# A helical minibinder on the CH domain of Daple

The surface covered by this binder lies on the calponin-homology (CH) domain of zebrafish Daple. At one end, the domain's N-terminal loop runs into a helix bearing proline, leucine, valine and tryptophan. In the middle, a helix near the C-terminus offers leucines, a lysine and the backbone at its tip. At the other end lies a loop of glutamines and hydrophobic residues.

Target sequence: NFMDSPLVVWVKTFGPLGFSSEDKLSMFMDLVDGVFLHKIMTHIDPSPMNQRVNKQVNNDVNLRIQNLNTVIRHIKNYYQEHLQQLIVMNLPNVLAIAKDPLSGKSMEEMKRMLLLILGCA

The starting minibinder, 71 residues long: GRERRRRARNRRALRQLATLRRDFRQLASERREAMQTSPEDADAIKAEYKARDQVLLDHYDRIDAELKAAS

Folding the sequences together gives this model.
């Protein structure tokens, strides 16, 4: 199960995920929404990015796409400007995550996202 | 009991991820150095390091599987 994975163990070190520790679906959807990922990247890189995320996603696919793209732009900027490194990993497929979040493809793409964020930390 | 085992599993997970993170950053450094040294070979260098991304993903999958088997 993706929510039992080592990457999620690491993600939870940044704070509570979801609205209840009993609800793995709500925890996963917090990752899909991009808001928690944005929080992680802001913690890693507090410098002012004038990029905002939509905090009230409510299962809106377009808002998921917007938020996840904002996170990816932050990751790319951090590698280039702060680490002075090229990303060697293929960038996550945001559409696969946003459109069908409970699919195996989505979970594989979220794994890529979390590994890239791990590389920033 | 259960809580102690969960904490031990989580500590091991974080330790193994630190190793993966180090390996990931080493590959990025190698690609950067290769591009600086031999920019005329850029396409071959990109192809080589794209294939290595799959090795990193496979390494993570092995970490995940190992931790599941130990629990």
């Amino acid at each position: 199960n993706f929510m039992d994975s080592p990457l999620v163990v690491w993600v939870k070190t940044f704070g509570p995920l979801g609205f209840s520790s009993e609800d793995k679906l709500s925890m996963f959807m917090d990752l899909v929404d991009g808001v928690f990922l944005h929080k992680i990247m802001t913690h890693i890189d507090p410098s002012p990015m004038n990029q905002r995320v939509n905090k009230q996603v409510n299962n809106d696919v377009n808002l998921r796409i917007q938020n996840l793209n904002t996170v990816i732009r932050h990751i790319k900027n951090y590698y280039q400007e702060h680490l002075q490194q090229l990303i060697v990993m293929n960038l996550p497929n945001v559409l696969a995550i946003a459109k069908d979040p409970l699919s195996g493809k989505s979970m594989e793409e979220m794994k890529r996202m979390l590994l890239l964020i791990l590389g920033c930390a | 009991g259960r809580e102690r085992r969960r904490r031990a599993r989580n500590r091991r997970a974080l330790r193994q991820l630190a190793t993966l993170r180090r390996d990931f950053r080493q590959l990025a450094s190698e690609r950067r150095e290769a591009m600086q040294t031999s920019p005329e070979d850029a396409d071959a260098i990109k192809a080589e390091y794209k294939a290595r991304d799959q090795v990193l993903l496979d390494h993570y999958d092995r970490i995940d599987a190992e931790l599941k088997a130990a629990s």

All structures and binding effects described here were computed, and none was measured.

Binder helix 1 ran the length of this surface, with helix 2 returning alongside it. Each round made one or two substitutions in the current lead, the best design up to that point. Residues belong to the binder unless identified as the target's.

## Contacts along the two binder helices

Round 1 combined R32->V and Y60->S. R32, on helix 1, had hydrogen-bonded to the backbone of target Q84. Y60, on helix 2, had rested against target P6, L7, K111 and L115, with hydrogen bonds to target S5 and the L7 backbone. In the mutant, predicted binding was greatly diminished. No reliable pose emerged, so there were no new contacts to inspect. Serine cannot span two target helices as the tyrosine ring did, which is a plausible cause, although the substitutions were not separated.

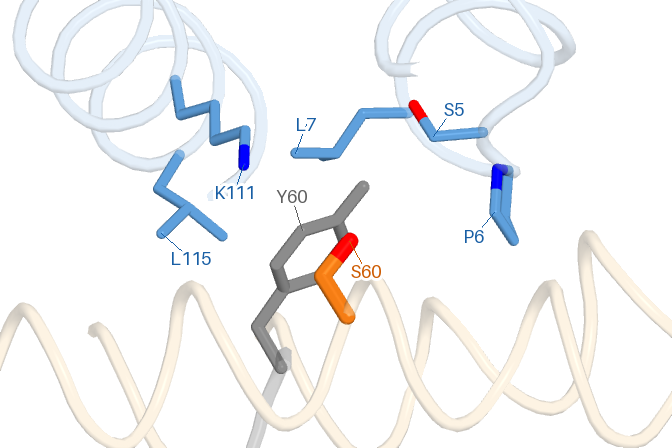
Binder Y60->S, with the old side chain in gray, the new one in orange, and target S5, P6, L7, K111 and L115 in blue. In every panel, a dashed line is a polar contact in that particular model; some don't hold up in repeat predictions, and the text doesn't count them.

Round 2 paired R25->M with K68->Y. R25, on helix 1, had hydrogen-bonded to the backbone of target G119 and A121, while K68, on helix 2, only grazed target N1. With this pair applied, binding was predicted to go down sharply. The binder could not be placed with confidence. Arginine suits the free carbonyls at the end of a helix, and methionine has no side-chain donor to offer them, so I suspect position 25 without being able to clear position 68.

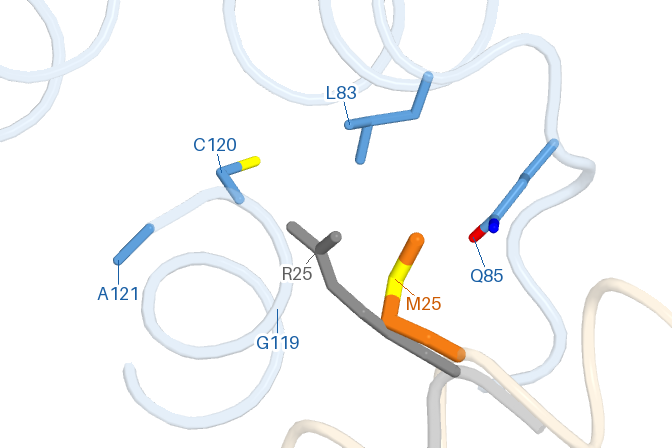
Binder R25->M, laid onto the earlier design's pose, beside target L83, Q85, G119, C120 and A121.

Round 3 made R9->Y on helix 1 and D61->Y on helix 2. R9 had hydrogen-bonded to the backbone of target D4, and D61 had formed a salt bridge with target K111. Introduced together, the tyrosines compromised the computed affinity. Y9 lay against target V9, while Y61 touched target K111 and hydrogen-bonded to target E108. These contacts apparently did not repay the loss of the original polar ones. Neighboring Y60 also lost its hold on target L115 and the L7 backbone.

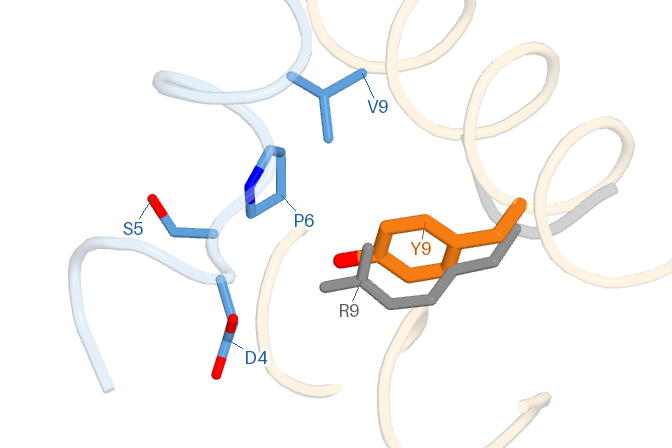
Binder R9->Y with target D4, S5, P6 and V9.

Round 4 changed the middle of helix 1 with R21->Y and F24->L. R21 had leaned on target L118, and F24 on target Y79, M89 and G119. Carrying both, the modelled complex appeared far less stable than the current lead, which was still the starting design. It gave no dependable pose. A rigid ring may fit poorly where a flexible arginine lay, or leucine may underfill the phenylalanine's space.

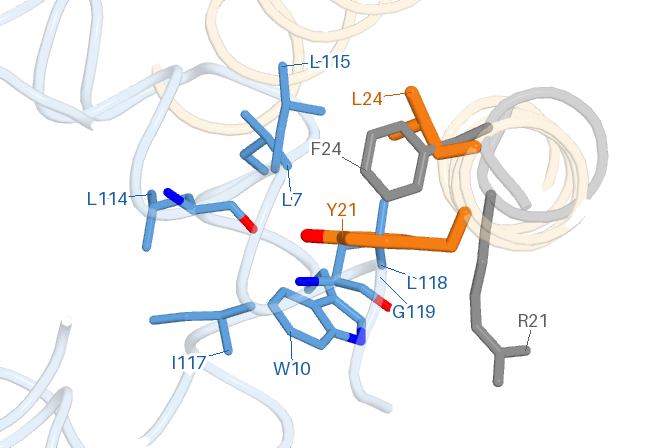
Binder R21->Y and F24->L, laid onto the earlier design's pose, near target L7, W10, L115, L118 and G119.

## Helix 2 at the target's N-terminus

Round 5 made the single substitution L67->F, near the end of helix 2, where leucine had touched target P6. Our calculations indicated that it strongly favored complex formation, and it was carried forward. F67 spread across target D4, S5, P6 and V9. Aromatic rings stack well on proline, and the broader face probably covered this patch more completely. Nearby, R9 traded its backbone hydrogen bond to target D4 for a salt bridge, and K68 bonded to that backbone instead. Farther off, F24 lost contact with target Y79.

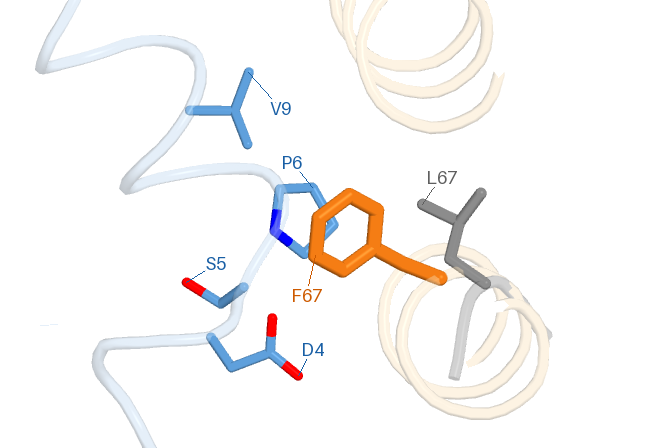
Binder L67->F with target D4, S5, P6 and V9.

Round 6 tried D64->E one turn away, where the aspartate also lay against target P6. The bottom line was that predicted binding was essentially unaffected, and the current lead kept D64. Glutamate touched the same proline, so the extra methylene seemed to offer little. Elsewhere, R25 gained contact with target L83, while R32 and K68 lost their hydrogen bonds to the target backbone.

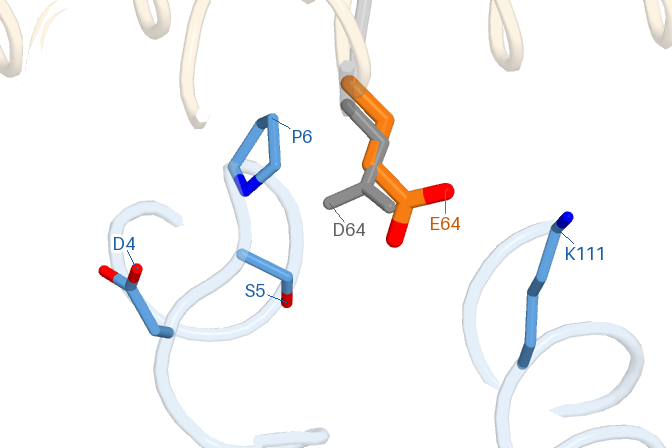
Binder D64->E with target D4, S5, P6 and K111.

## The target's glutamine-bearing loop and the adjacent helix tip

Round 7 brought R22->D and A28->N to helix 1. R22 had made no persistent contact with the target, and A28 had touched target Q85. The mutant showed enhanced binding in the prediction and became the current lead. D22 likewise stayed clear of the target, but N28 fitted against target Q85 and L86 and hydrogen-bonded to target Q85 and the V88 backbone. R25, R32 and Y49 also gained contacts on this loop, though some at the far end lapsed, including the R9 salt bridge. An amide is a good partner for exposed loop backbone, making N28 the likelier contributor, but an effect of the charge reversal at 22 cannot be excluded.

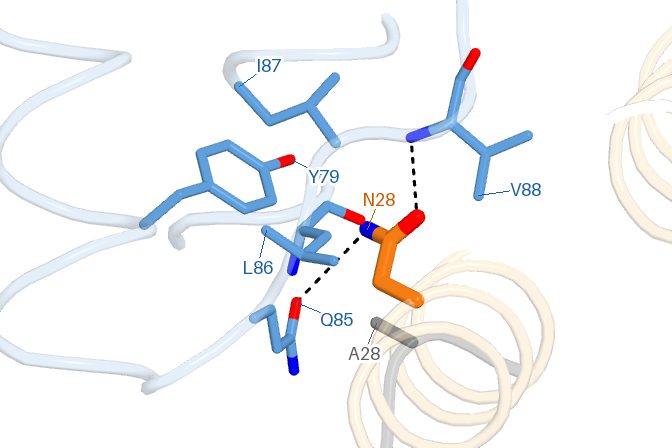
Binder A28->N with target Y79, Q85, L86, I87 and V88.

Round 8 combined R21->S with D53->I. R21 had lain along target L118 and G119, and D53, on helix 2, against target V88 and M89. With these applied, binding was expected to go down. S21 still touched target L118 and hydrogen-bonded to its backbone but no longer reached G119, while I53 retained only target V88. N28 also lost its backbone hydrogen bond. Reduced coverage at either site could account for the result, and a more hydrophobic residue at 53 did not bring broader packing.

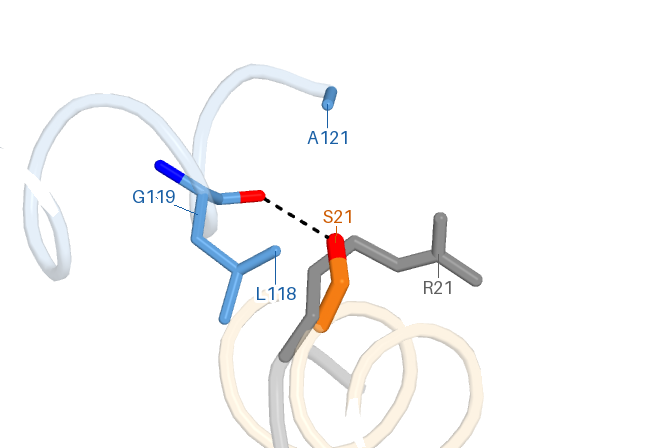
Binder R21->S with target L118, G119 and A121.

Round 9 made R25->G and Y49->L. R25 had contacted target L83 and Q85 and hydrogen-bonded to the backbone of target G119, C120 and A121. Y49, on helix 2, had touched target V88. Introducing the pair lowered the predicted affinity. L49 kept the valine contact, but G25 merely brushed target Q85, and N28 exchanged its hydrogen bonds for one to the backbone of target L86. Losing the arginine's link between loop and helix tip seems the likeliest cause, and glycine may also have loosened helix 1.

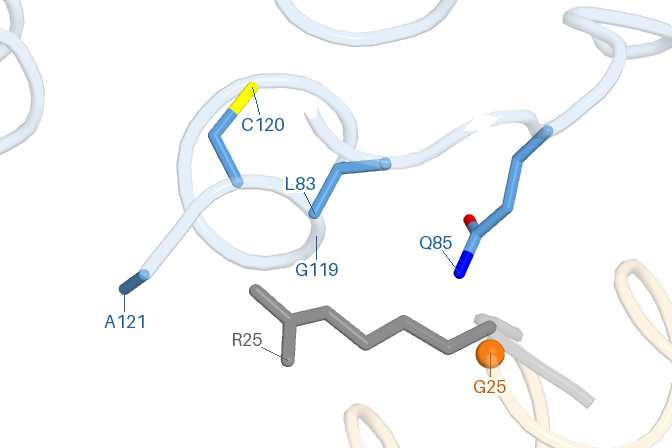
Binder R25->G with target L83, Q85, G119, C120 and A121.

Round 10 replaced the same arginine through R25->F and added N28->Q, where asparagine had bonded to target Q85 and the V88 backbone. Carrying these, the computed complex appeared much less stable than the current lead. F25 touched only target L83 and Q28 only target Q85, neither making a hydrogen bond. Y49 and D53 also came away from target V88. Phenylalanine cannot donate to the helix tip, and glutamine may have held its amide too far out for the loop backbone.

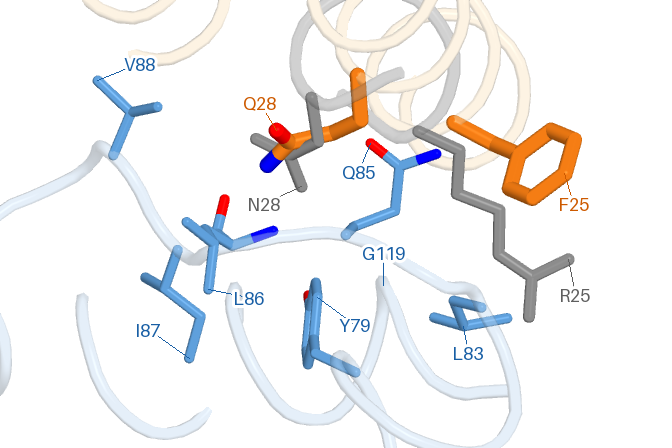
Binder N28->Q and R25->F with target L83, Q85, L86, V88 and G119.

## The hydrophobic center and its edges

Round 11 paired L17->V with D64->L. L17, on helix 1, had nestled among target P6, L7 and L118, and D64 had touched target P6. The calculations indicated that the pair strongly disfavored complex formation. No trustworthy pose remained to explain why. Valine is shorter than leucine and less comfortable in a helix, so it may have left a gap, though removing the charge at 64 could also have mattered.

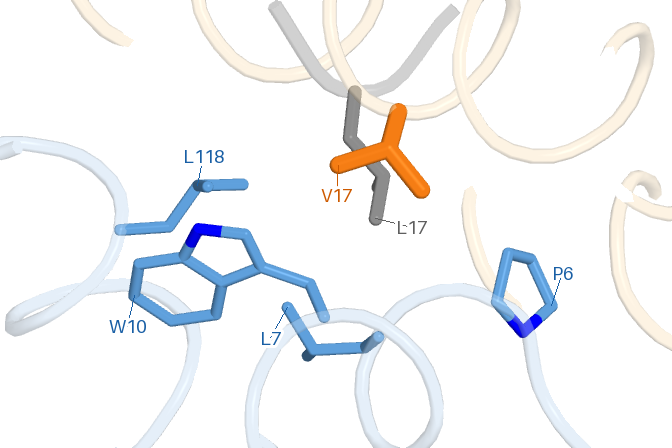
Binder L17->V with target P6, L7, W10 and L118.

Round 12 made F24->Y and R32->V. F24 had rested on target M89, and R32 on target Q84 and L86. The net prediction was poorer binding. Y24 kept target M89 and added L116, V32 touched only target Q85, and N28 lost its contact with target L86 and its bond to the V88 backbone. The cost may have come from burying a hydroxyl or from a looser grip on the loop. That a pose survived R32->V here hints that Y60->S did much of the damage in round 1, although the backgrounds differed.

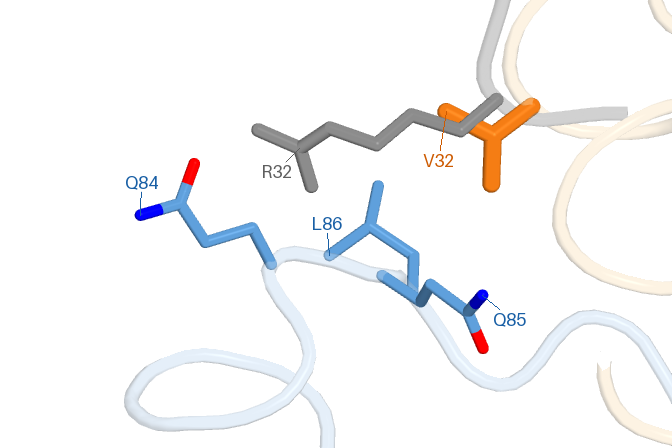
Binder R32->V with target Q84, Q85 and L86.

Round 13 tried R21->K and L57->I. R21 had contacted target L118 and G119, and L57, on helix 2, target M89. In this mutant, predicted binding was preserved, and the current lead stayed as it was. K21 lay on target L118 and hydrogen-bonded to the backbone of target A121, while I57 kept the methionine contact. Lysine presumably supplied the same long, flexible, positive side chain, which neither tyrosine nor serine had offered.

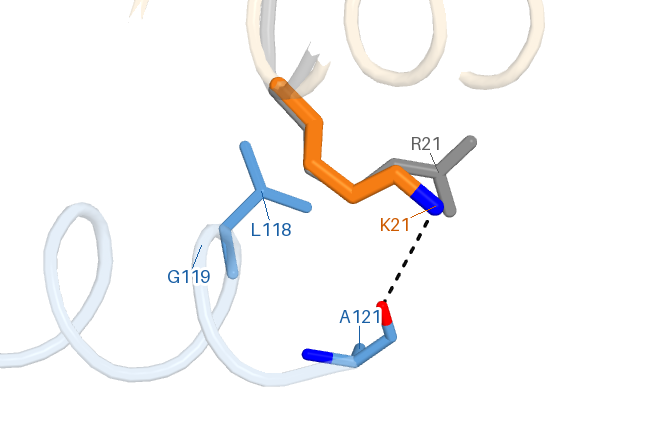
Binder R21->K with target L118, G119 and A121.

Round 14 made K68->H at the end of helix 2, where lysine had touched target D4. With it applied, computed binding stayed about flat, and the substitution was not kept. H68 hydrogen-bonded to the backbone of target D4, as lysine had in round 5. At such a peripheral position, the two side chains probably did much the same job.

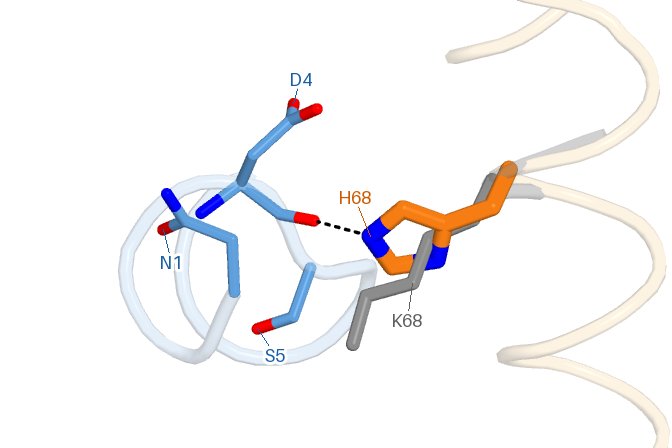
Binder K68->H with target N1, D4 and S5.

## The hydrophobic stretch of the target's loop

Round 15 combined R31->Y on helix 1 with K50->M on helix 2. R31 had touched target V88, and K50 had hydrogen-bonded to target N90. Introduced together, they improved the predicted affinity, and both entered the current lead. Y31 lay across target L86, I87 and V88, while M50 gave up the hydrogen bond and settled against target V88. Replacing charged side chains with a ring and a thioether probably suited this nonpolar stretch, though the gain cannot be assigned to either alone.

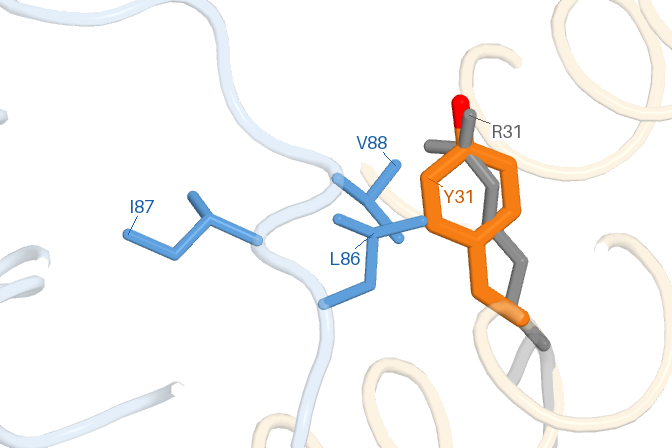
Binder R31->Y with target L86, I87 and V88.

Round 16 made Y31->F, removing the hydroxyl from the ring that covered target L86, I87 and V88. Carrying it, the modelled complex appeared about as stable as the current lead, which kept its tyrosine. F31 touched the same residues, suggesting that the ring made the contact and the hydroxyl mattered little.

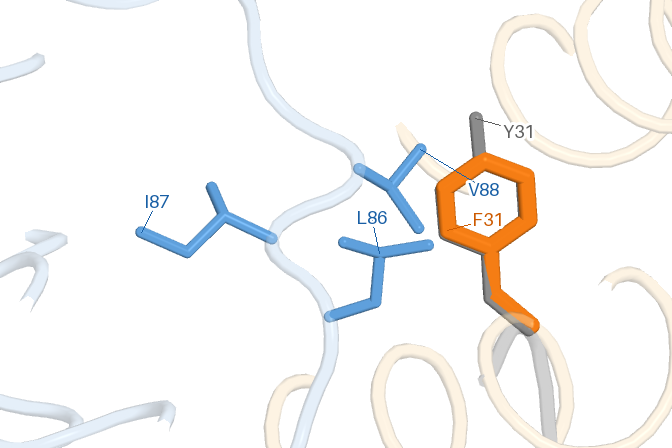
Binder Y31->F with target L86, I87 and V88.

## The interface as a whole

The best design overall came from round 15 and carried R22->D, A28->N, R31->Y, K50->M and L67->F. It was predicted to bind far better than the start, with a confidently modelled interface.

Its sequence: GRERRRRARNRRALRQLATLRDDFRQLNSEYREAMQTSPEDADAIKAEYMARDQVLLDHYDRIDAEFKAAS

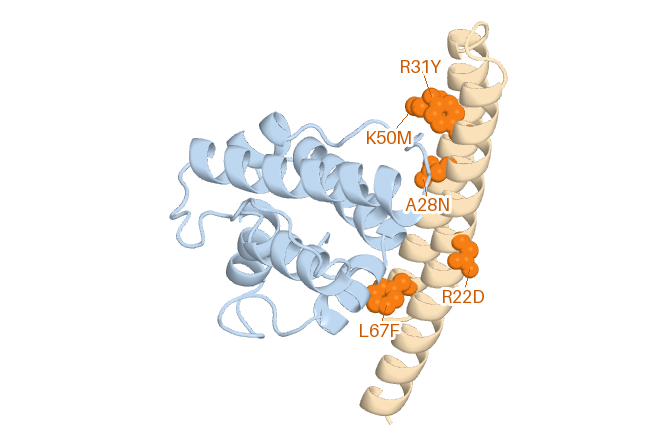
The whole final complex, with the target in pale blue, the binder in pale orange, and the side chains that differ from the start as orange spheres.

At the target's N-terminal end, the predictions favor broad nonpolar coverage of target P6 and its neighbors. Phenylalanine at binder position 67 has the firmest support, as the only gain traced to a single substitution. Beside it, they favor keeping leucine at 17, tyrosine at 60 and an acid at 61 opposite target K111, although that evidence came from paired substitutions.

In the middle, they favor a long basic residue at 21, phenylalanine at 24, and arginine at 25 to bond with the backbone at the target's helix tip. Along the loop, they favor asparagine at 28 for the backbone of target V88, arginine at 32, and an aromatic ring at 31 together with methionine at 50, while retaining Y49 and D53. These preferences also rest largely on pairs.

Modest exchanges at 57, 64 and 68 made little predicted difference. The changes to avoid, on this evidence, are shrinking the central packing residues and replacing the polar side chains at 25, 28 and 61 with ones that cannot reproduce their hydrogen bonds or salt bridge.